Side-chain changes in a minibinder against a YceI-like protein

The target is a lipid/polyisoprenoid-binding YceI-like domain-containing protein from Actinomycetes, with the sequence: MGTTAAVAPGLTAGTWNIDPSHSEVTFAIRHLMTKVRGSFTEFSGAFQIADELADSTATVEIQMASIDTRNADRDKHVRTADVLDVDNHPTMTFVSTGVRSEGGDHYLDGDLTIRGVSRPVSLAVEFNGVGDDPWGGFRAGFTATAEINRKDWGIEFNVPLGGDKALLGDKVAIQLEIQAVRA

The starting design is a 63-residue minibinder: QEFNDDADLNDFHEELVLNEGQPPTRRARRLFRRLQRRYNAGELSDRQARRFRRLRRRYRRQQ

Co-folded model of the target and the binder:
């Protein structure tokens, strides 16, 4: 489609390392008539930016025990084998498979592995620009969104409520705020 | 004014995803109207406007 310089000015070729202390990995799921929001607070990753944007790659590893829905009892339960089974599956990983551009929209495709199951997902990515930071580094910012159906990963925990109703929805909304530092 | 367009865009995305397959919720309609007004006034950044247009297409299909 185009060079990285044309699409994302300042996002130079090379390795950019995700800064987890200035990034957020967040999600939401329906709970009854409202929603539960949460995050994963421990993760790492890098982008390999190429001269051609389409050749660029990304990998991310998330520590599943770091789940935080701001409710200790819920977080403890979600870590068990009923839900995420973090003792047997301590990480969630994303390994990109391609970058697509469709008009002004950009997508990062990849394989998302949760609880040992890998499925393709697409992230809609916005480039937020670059800049010097006050620590001598050079940073790039991104916002990304996606959605998944948790049942595609076999994550089926629910509580029937009578009739066709259940406590939790199947869809999970995903929102990422990412800063990465040029290596 | 206390405009947090990024928060509104995030909330709008969540509402559309989590209630997919149903007509837009009352909350989704409020977020749409607020974001549409900001978009029409030229007050969204280029990135925010692109994100809004994507979400608006999704919203309109759920009508």
């Amino acid at each position: 489609m185009g060079t990285t310089a044309a699409v994302a000015p300042g996002l130079t070729a090379g390795t950019w390392n995700i800064d987890p202390s200035h990034s957020e990995v967040t999600f939401a799921i329906r709970h009854l008539m409202t929603k539960v929001r949460g995050s994963f607070t421990e993760f790492s990753g890098a982008f390999q930016i190429a001269d051609e944007l389409a050749d660029s790659t990304a990998t991310v590893e998330i520590q599943m025990a770091s789940i935080d829905t701001r409710n200790a009892d819920r977080d403890k339960h979600v870590r068990t084998a009923d839900v995420l089974d973090v003792d047997n599956h301590p990480t969630m990983t994303f390994v990109s498979t391609g970058v697509r551009s469709e008009g002004g929209d950009h997508y990062l495709d990849g394989d998302l592995t949760i609880r040992g199951v890998s499925r393709p997902v697409s992230l809609a990515v916005e480039f937020n620009g670059v800049g010097d930071d006050p620590w001598g580094g050079f940073r790039a910012g991104f916002t990304a969104t996606a959605e998944i159906n948790r049942k595609d990963w076999g994550i089926e925990f629910n509580v029937p409520l009578g009739g066709d109703k259940a406590l939790l929805g199947d869809k999970v909304a995903i929102q990422l705020e990412i800063q990465a530092v040029r290596a | 004014q206390e405009f947090n367009d990024d928060a509104d865009l995030n909330d709008f995305h969540e509402e559309l995803v989590l209630n997919e397959g149903q007509p837009p919720t009352r909350r989704a309609r409020r977020l749409f109207r607020r974001l549409q007004r900001r978009y029409n006034a030229g007050e969204l950044s280029d990135r925010q406007a692109r994100r809004f247009r994507r979400l608006r297409r999704r919203y309109r299909r759920q009508q």

All structures and effects on binding described here come from computation, and none has been measured.

The first design combines Val17Glu and Arg47Ala, which at first sight seem to hurt predicted binding severely. In the starting binder, Val17 on helix 1 rests against target Glu147 and Ala173, while Arg47 on helix 3 hydrogen-bonds to target Asn128. The variant cannot be placed on the target reliably. A carboxylate beside Glu147 would plausibly be repelled, and alanine cannot make the side-chain hydrogen bond, but the two effects are not separable. The starting design remains the current lead.

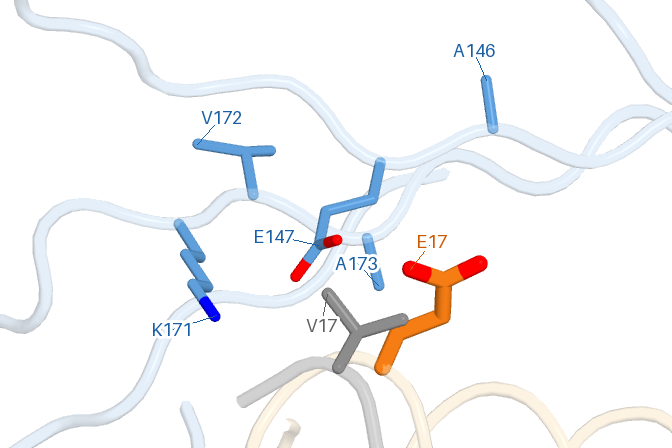
Val17Glu near target Glu147 and Ala173, with the old side chain in gray, the new one in orange and target residues in blue. These views use one predicted model apiece and draw its polar contacts as dashes; the text follows the consensus of the predictions, so the two can differ.

According to the model, Leu18Phe probably leaves recognition of the target intact. Both side chains lie against target Ala28, Ile29 and Lys35, and binder His13 gains a hydrogen bond to target Glu147. The patch appears to accommodate an aromatic ring without rewarding it, and Leu18 is retained.

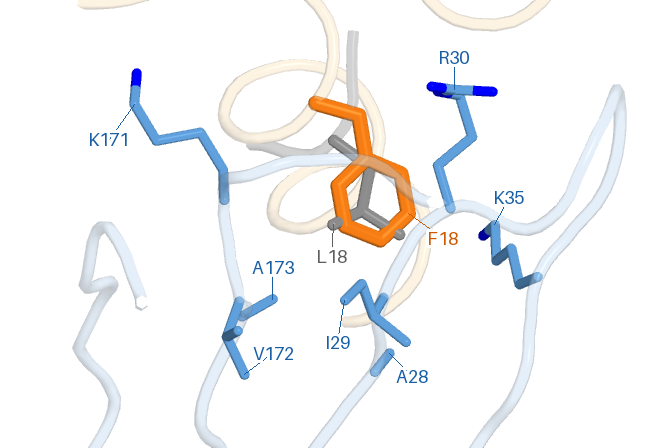
Leu18Phe beside target Ala28, Ile29 and Lys35.

When Glu14Arg with Arg47Lys is set against the current lead, the predicted advantage goes to the lead. Binder Glu14 forms salt bridges with target Lys35 and Arg37. Arginine gives these up and brings a positive charge close to Arg37, a likely penalty despite its new hydrogen bond to target Gln175. On helix 3, Lys47 bonds to the backbone of target Phe127 in place of Asn128, which may also contribute. Neither change is kept.

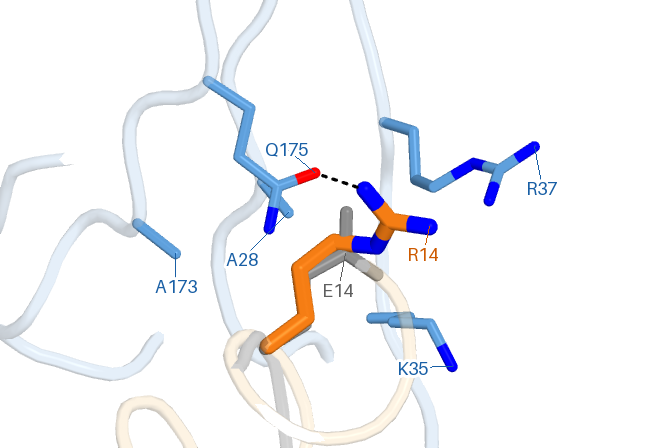
Glu14Arg among target Ala28, Lys35, Arg37 and Gln175.

The binder with Asn10Gln is predicted to be a stronger hit than the current lead. Asn10, on helix 1, touches target Gln175 and is linked to it by a backbone hydrogen bond. Glutamine, one methylene longer, bonds to the same residue through its side chain, so the extra reach may be what helps. Binder Asp11 gains a salt bridge to target Lys35 as binder Glu15 loses one, and binder Arg51 replaces His13 as a hydrogen-bond partner of Gln175. This design becomes the current lead.

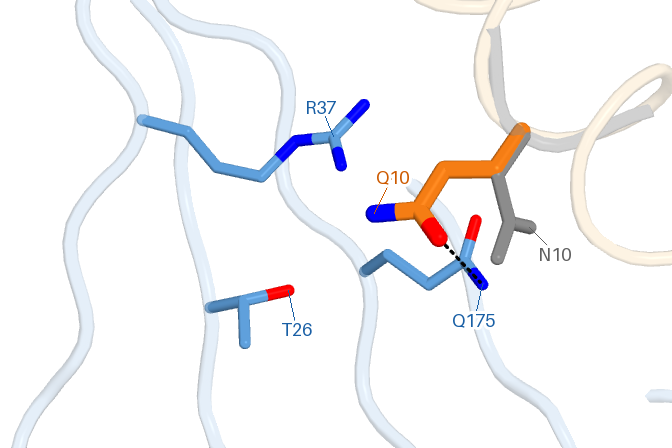
Asn10Gln with target Thr26, Arg37 and Gln175.

Val17Leu and Leu18Val together appear to do great harm to computed binding. Leu17 keeps valine's partners and extends to target Lys171, while Val18 exchanges target Ala28 for Arg30. Among other rearrangements, binder His13 leaves target Thr145 and binder Asp11 loses target Lys35. Moving bulk between adjacent positions may disturb how helix 1 sits on the strands, although neither change is tested alone here. Both are dropped.

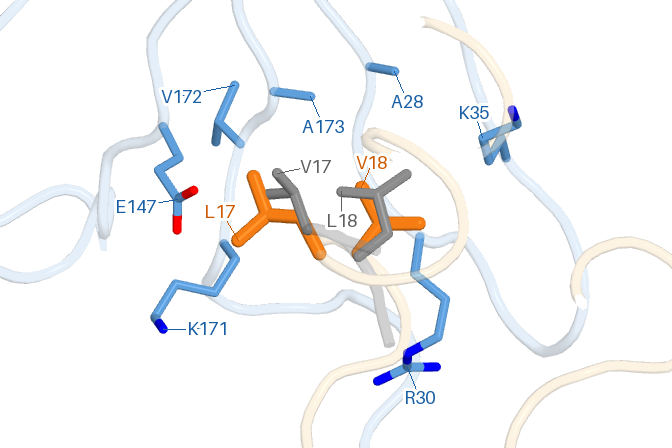
Val17Leu and Leu18Val against target Ala28, Arg30, Glu147, Lys171 and Ala173.

In the model, Arg50Pro with Arg51Lys probably leaves recognition much as it is. Proline gives up the salt bridge from binder Arg50 to target Glu126 and only grazes target Gly104 and Asp105. Lys51 preserves the hydrogen bond to target Gln175 and also leans on Glu126. Since proline usually strains a helix, the tolerance is surprising, and small gains in packing elsewhere may compensate. The lead is unchanged.

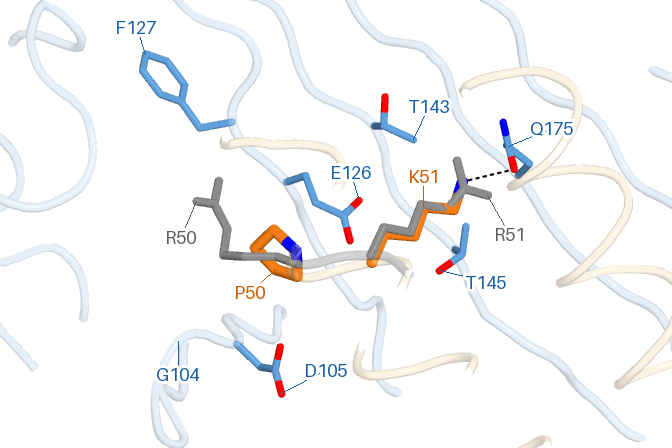
Arg50Pro and Arg51Lys near target Gly104, Asp105, Glu126 and Gln175.

Between Val17Met and the current lead, the prediction favors the lead by a wide margin. Methionine retains target Glu147 and Ala173 and adds Lys171 and Val172, with no contact changing elsewhere. Touching more residues is evidently not enough. The likely reading is that compact valine fits this site closely, whereas a long, flexible side chain is costly to accommodate. Val17 stays.

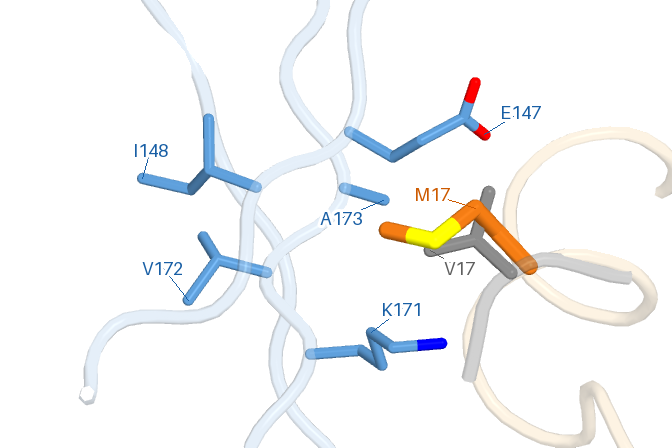
Val17Met beside target Glu147, Lys171, Val172 and Ala173.

A binder carrying Gln10Glu and Val17Ile is modelled as a far weaker hit than the current lead. Glu10 still touches target Gln175 but no longer hydrogen-bonds to it, perhaps because a carboxylate lacks the amide's donor. Ile17 has the same partners as valine, target Glu147 and Ala173, so any crowding by its extra carbon is not apparent from the contacts. Either change could be responsible, and neither is adopted.

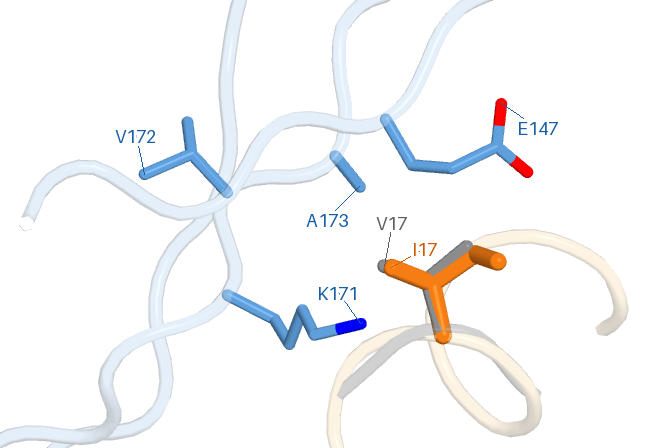
Val17Ile with target Glu147 and Ala173.

On a first reading, Val17Leu with Arg54Leu seems to weaken predicted binding sharply. Leu17 again reaches target Lys171. On helix 3, Leu54 forfeits arginine's salt bridges to target Asp105 and Glu126 and makes only glancing contact, while binder Arg57 also loses Asp105. A hydrocarbon side chain is presumably a poor match for this acidic patch, though the enlarged residue 17 could equally explain the loss. The lead stands.

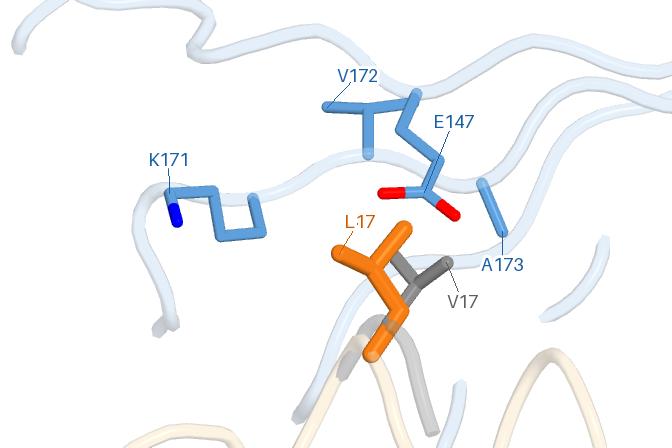
Val17Leu near target Glu147, Lys171 and Ala173.

The model indicates that Leu18Pro with Arg50Met probably impairs recognition greatly. In the lead, Leu18 covers target Ala28, Ile29 and Lys35, and Arg50 pairs with target Glu126. The variant yields no trustworthy arrangement of the complex. Because an earlier design tolerates the loss of Arg50, suspicion falls on proline distorting helix 1, but this remains an inference. Both changes are discarded.

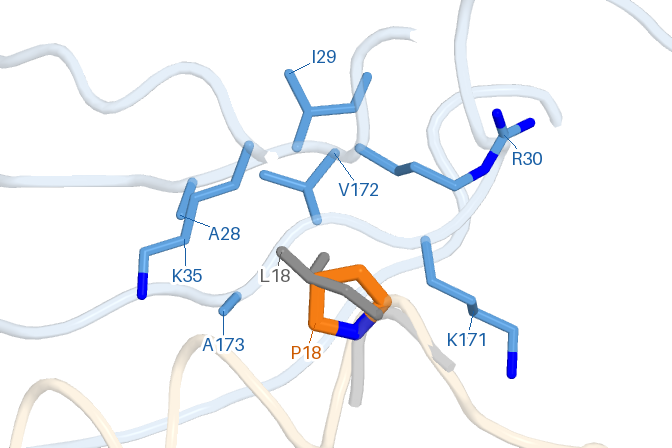
Leu18Pro beside target Ala28, Ile29 and Lys35.

Comparing Arg47His and Arg58Ala with the current lead gives the computed advantage to the variant. His47 keeps both the hydrogen bond and the packing with target Asn128, whereas Ala58 abandons a salt bridge to target Glu147 and finds no lasting partner. Binder His13 now bonds to Glu147, and binder Arg51 settles against target Glu126 and Thr143. The lost salt bridge seems dispensable, although the gain cannot be assigned to either change. Both pass into the new lead.

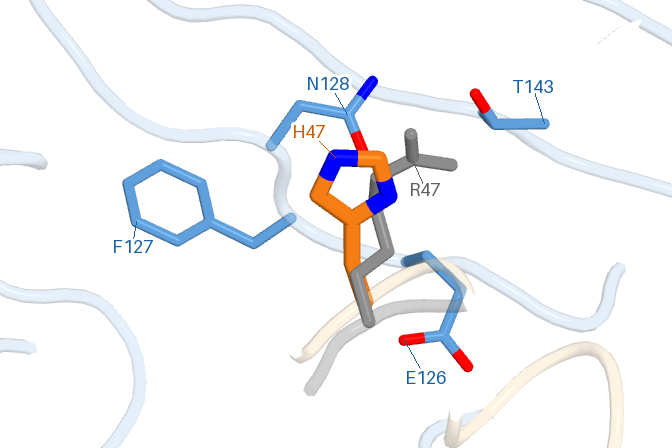
Arg47His with target Glu126, Phe127 and Asn128.

With Glu20Ser and Arg51Leu, the binder is expected to be a stronger hit than the current lead. In the loop after helix 1, Ser20 replaces a salt bridge to target Lys171 with hydrogen bonds to both Lys171 and Glu147. A neutral hydroxyl may suit these opposite charges better than a carboxylate does. Leu51 only brushes target Glu126, Thr143 and Thr145, where arginine lay against the first two. Binder His13 switches from Glu147 to the backbone of target Ile174, binder Arg54 trades target Asp105 for Thr145, and binder His47 loses its hydrogen bond. The two changes share the credit and are carried forward.

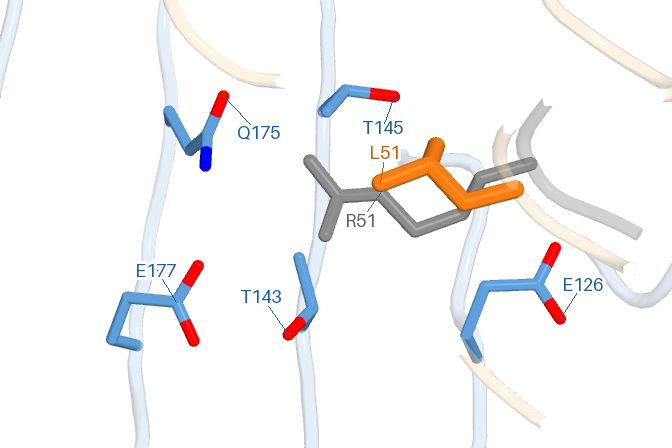
Arg51Leu near target Glu126, Thr143 and Thr145.

Arg50Lys with Arg54Lys appears to reduce modelled binding. Lys50 scarcely reaches target Glu126, losing arginine's salt bridge and its hydrogen bond to the backbone of target Phe127. Lys54 still pairs with Glu126 but loses the bond to target Thr145. As the charges are conserved, arginine's reach and multiple donors probably matter at one or both sites. The lead keeps both arginines.

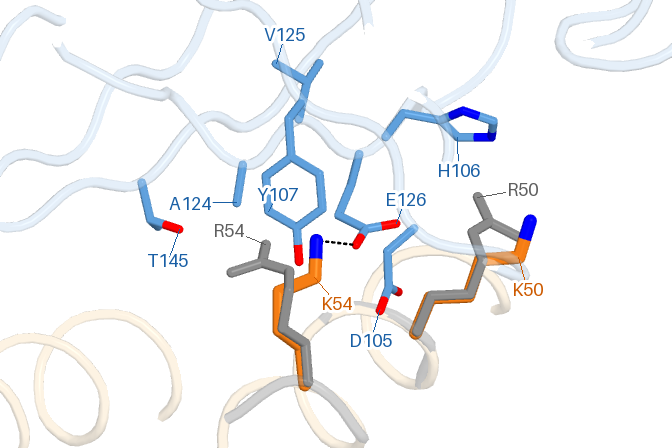
Arg50Lys and Arg54Lys facing target Asp105, Ala124, Glu126 and Thr145.

By the model's account, Gln10Trp probably impairs recognition of the target. In the current lead, Gln10 hydrogen-bonds to target Thr26 and lies against Arg37 and Gln175. The indole instead spreads over target Thr143, Thr145, Gln175 and Glu177, bonding to the last. Binder Asp11 loses target Lys35, and binder His13 loses the backbone of target Ile174. The new contacts apparently fail to repay those surrendered, and Gln10 remains.

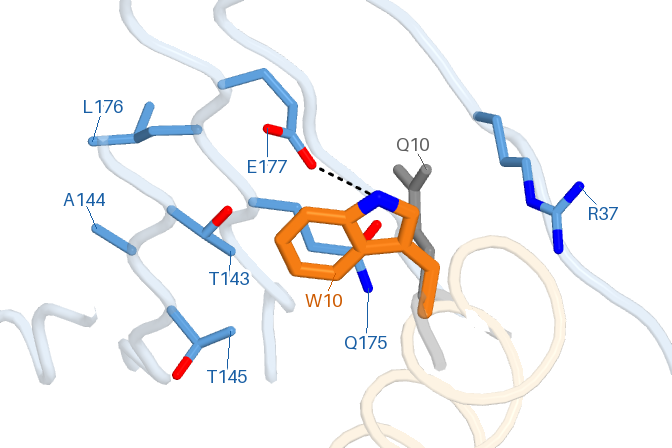
Gln10Trp among target Arg37, Thr143, Thr145, Gln175 and Glu177.

Weighed against the reversion Gln10Asn, the current lead holds the predicted advantage. The shorter amide touches only target Gln175, no longer reaching Thr26 or Arg37, and binder Asp11 and His13 lose the same interactions as with tryptophan. This supports the view that glutamine's length matters along with its polarity. The reversion is not kept.

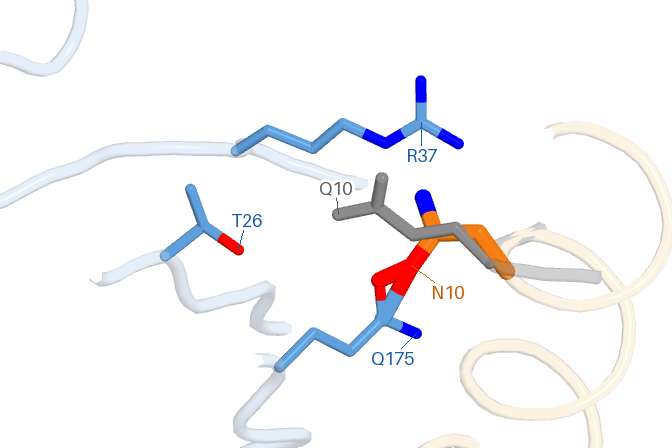
Gln10Asn with target Thr26, Arg37 and Gln175.

The binder bearing Leu18Val and His47Ser is computed to be a comparable hit to the current lead. Val18 holds target Ala28 and Ile29 while exchanging Lys35 for Arg30. Ser47 adds a hydrogen bond to the existing contact with target Asn128, but binder Ser20 loses its bond to target Glu147. Tolerance of valine here suggests that Val17Leu is the costlier half of the earlier Val17Leu and Leu18Val pair, though the backgrounds differ. The lead stays as it is.

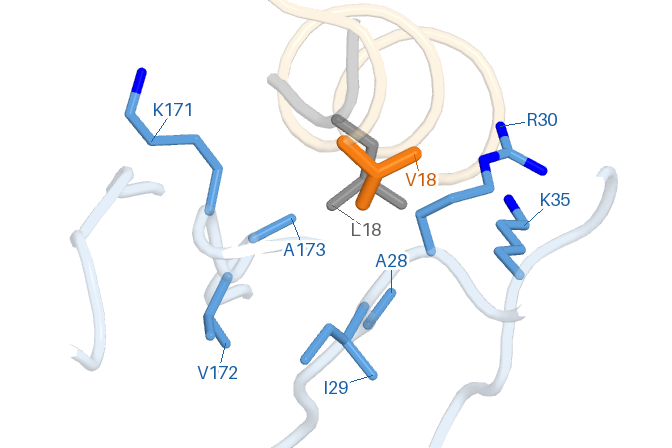
Leu18Val beside target Ala28, Ile29, Arg30 and Lys35.

At a glance, Arg57Gln seems neutral for predicted binding. Binder Arg57, late in helix 3, forms a salt bridge with target Asp105, whereas glutamine makes no persistent contact. That ion pair presumably contributes little, as is common when charges remain exposed to water. The change is not taken up.

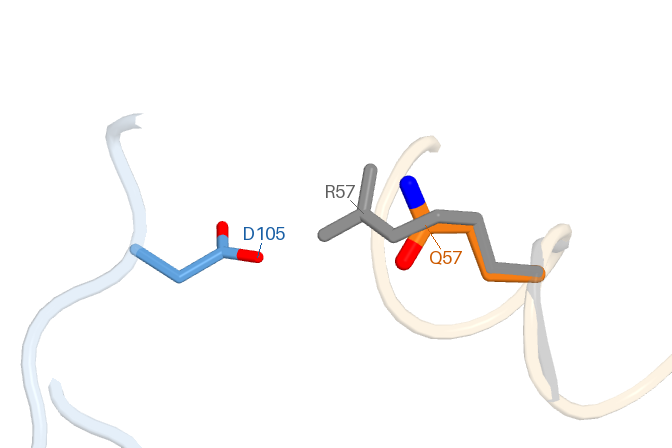
Arg57Gln near target Asp105.

The best design overall carries Asn10Gln, Glu20Ser, Arg47His, Arg51Leu and Arg58Ala. Its interface is modelled with confidence, and it is predicted to bind far better than the starting design. Its sequence is: QEFNDDADLQDFHEELVLNSGQPPTRRARRLFRRLQRRYNAGELSDHQARLFRRLRRAYRRQQ

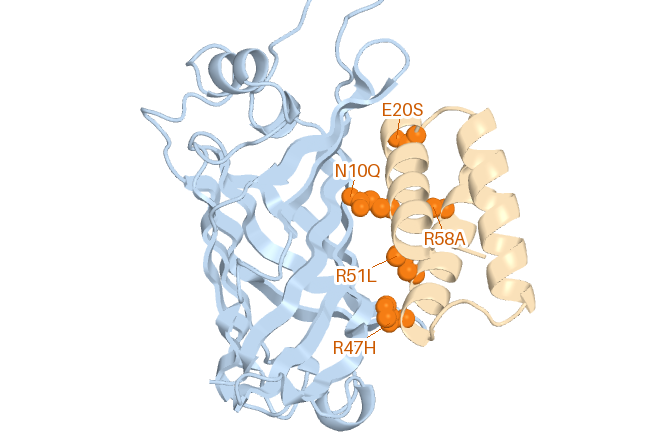
The final complex, with the target in pale blue, the binder in pale orange and the side chains that differ from the start as orange spheres.

The predictions favor a binder whose first helix fits closely against the target's strands. At binder position 10 they prefer glutamine, which reaches target Thr26, Arg37 and Gln175, over both asparagine and tryptophan. Acidic residues at 11 and 14 complement target Lys35 and Arg37, and His13 contacts target Thr145 and the Ile174 backbone. Position 17 is best left as valine against target Glu147 and Ala173: every design that alters it fares far worse, although only methionine is tested alone. Position 18 is more forgiving, accepting leucine, phenylalanine or, in one pairing, valine over target Ala28 and Ile29.

Beyond that helix, the predictions favor keeping the binder's Arg50 and Arg54 opposite target Glu126, although Arg50 is replaceable in one earlier design. Ser20, bridging target Glu147 and Lys171, is favored jointly with Leu51, and His47, on target Asn128, jointly with Ala58. The salt bridges from binder positions 57 and 58 appear expendable. The changes to avoid, several of them inferred from paired designs, are added bulk or negative charge at 17, positive charge at 14, proline at 18, loss of glutamine at 10, and lysine at both 50 and 54.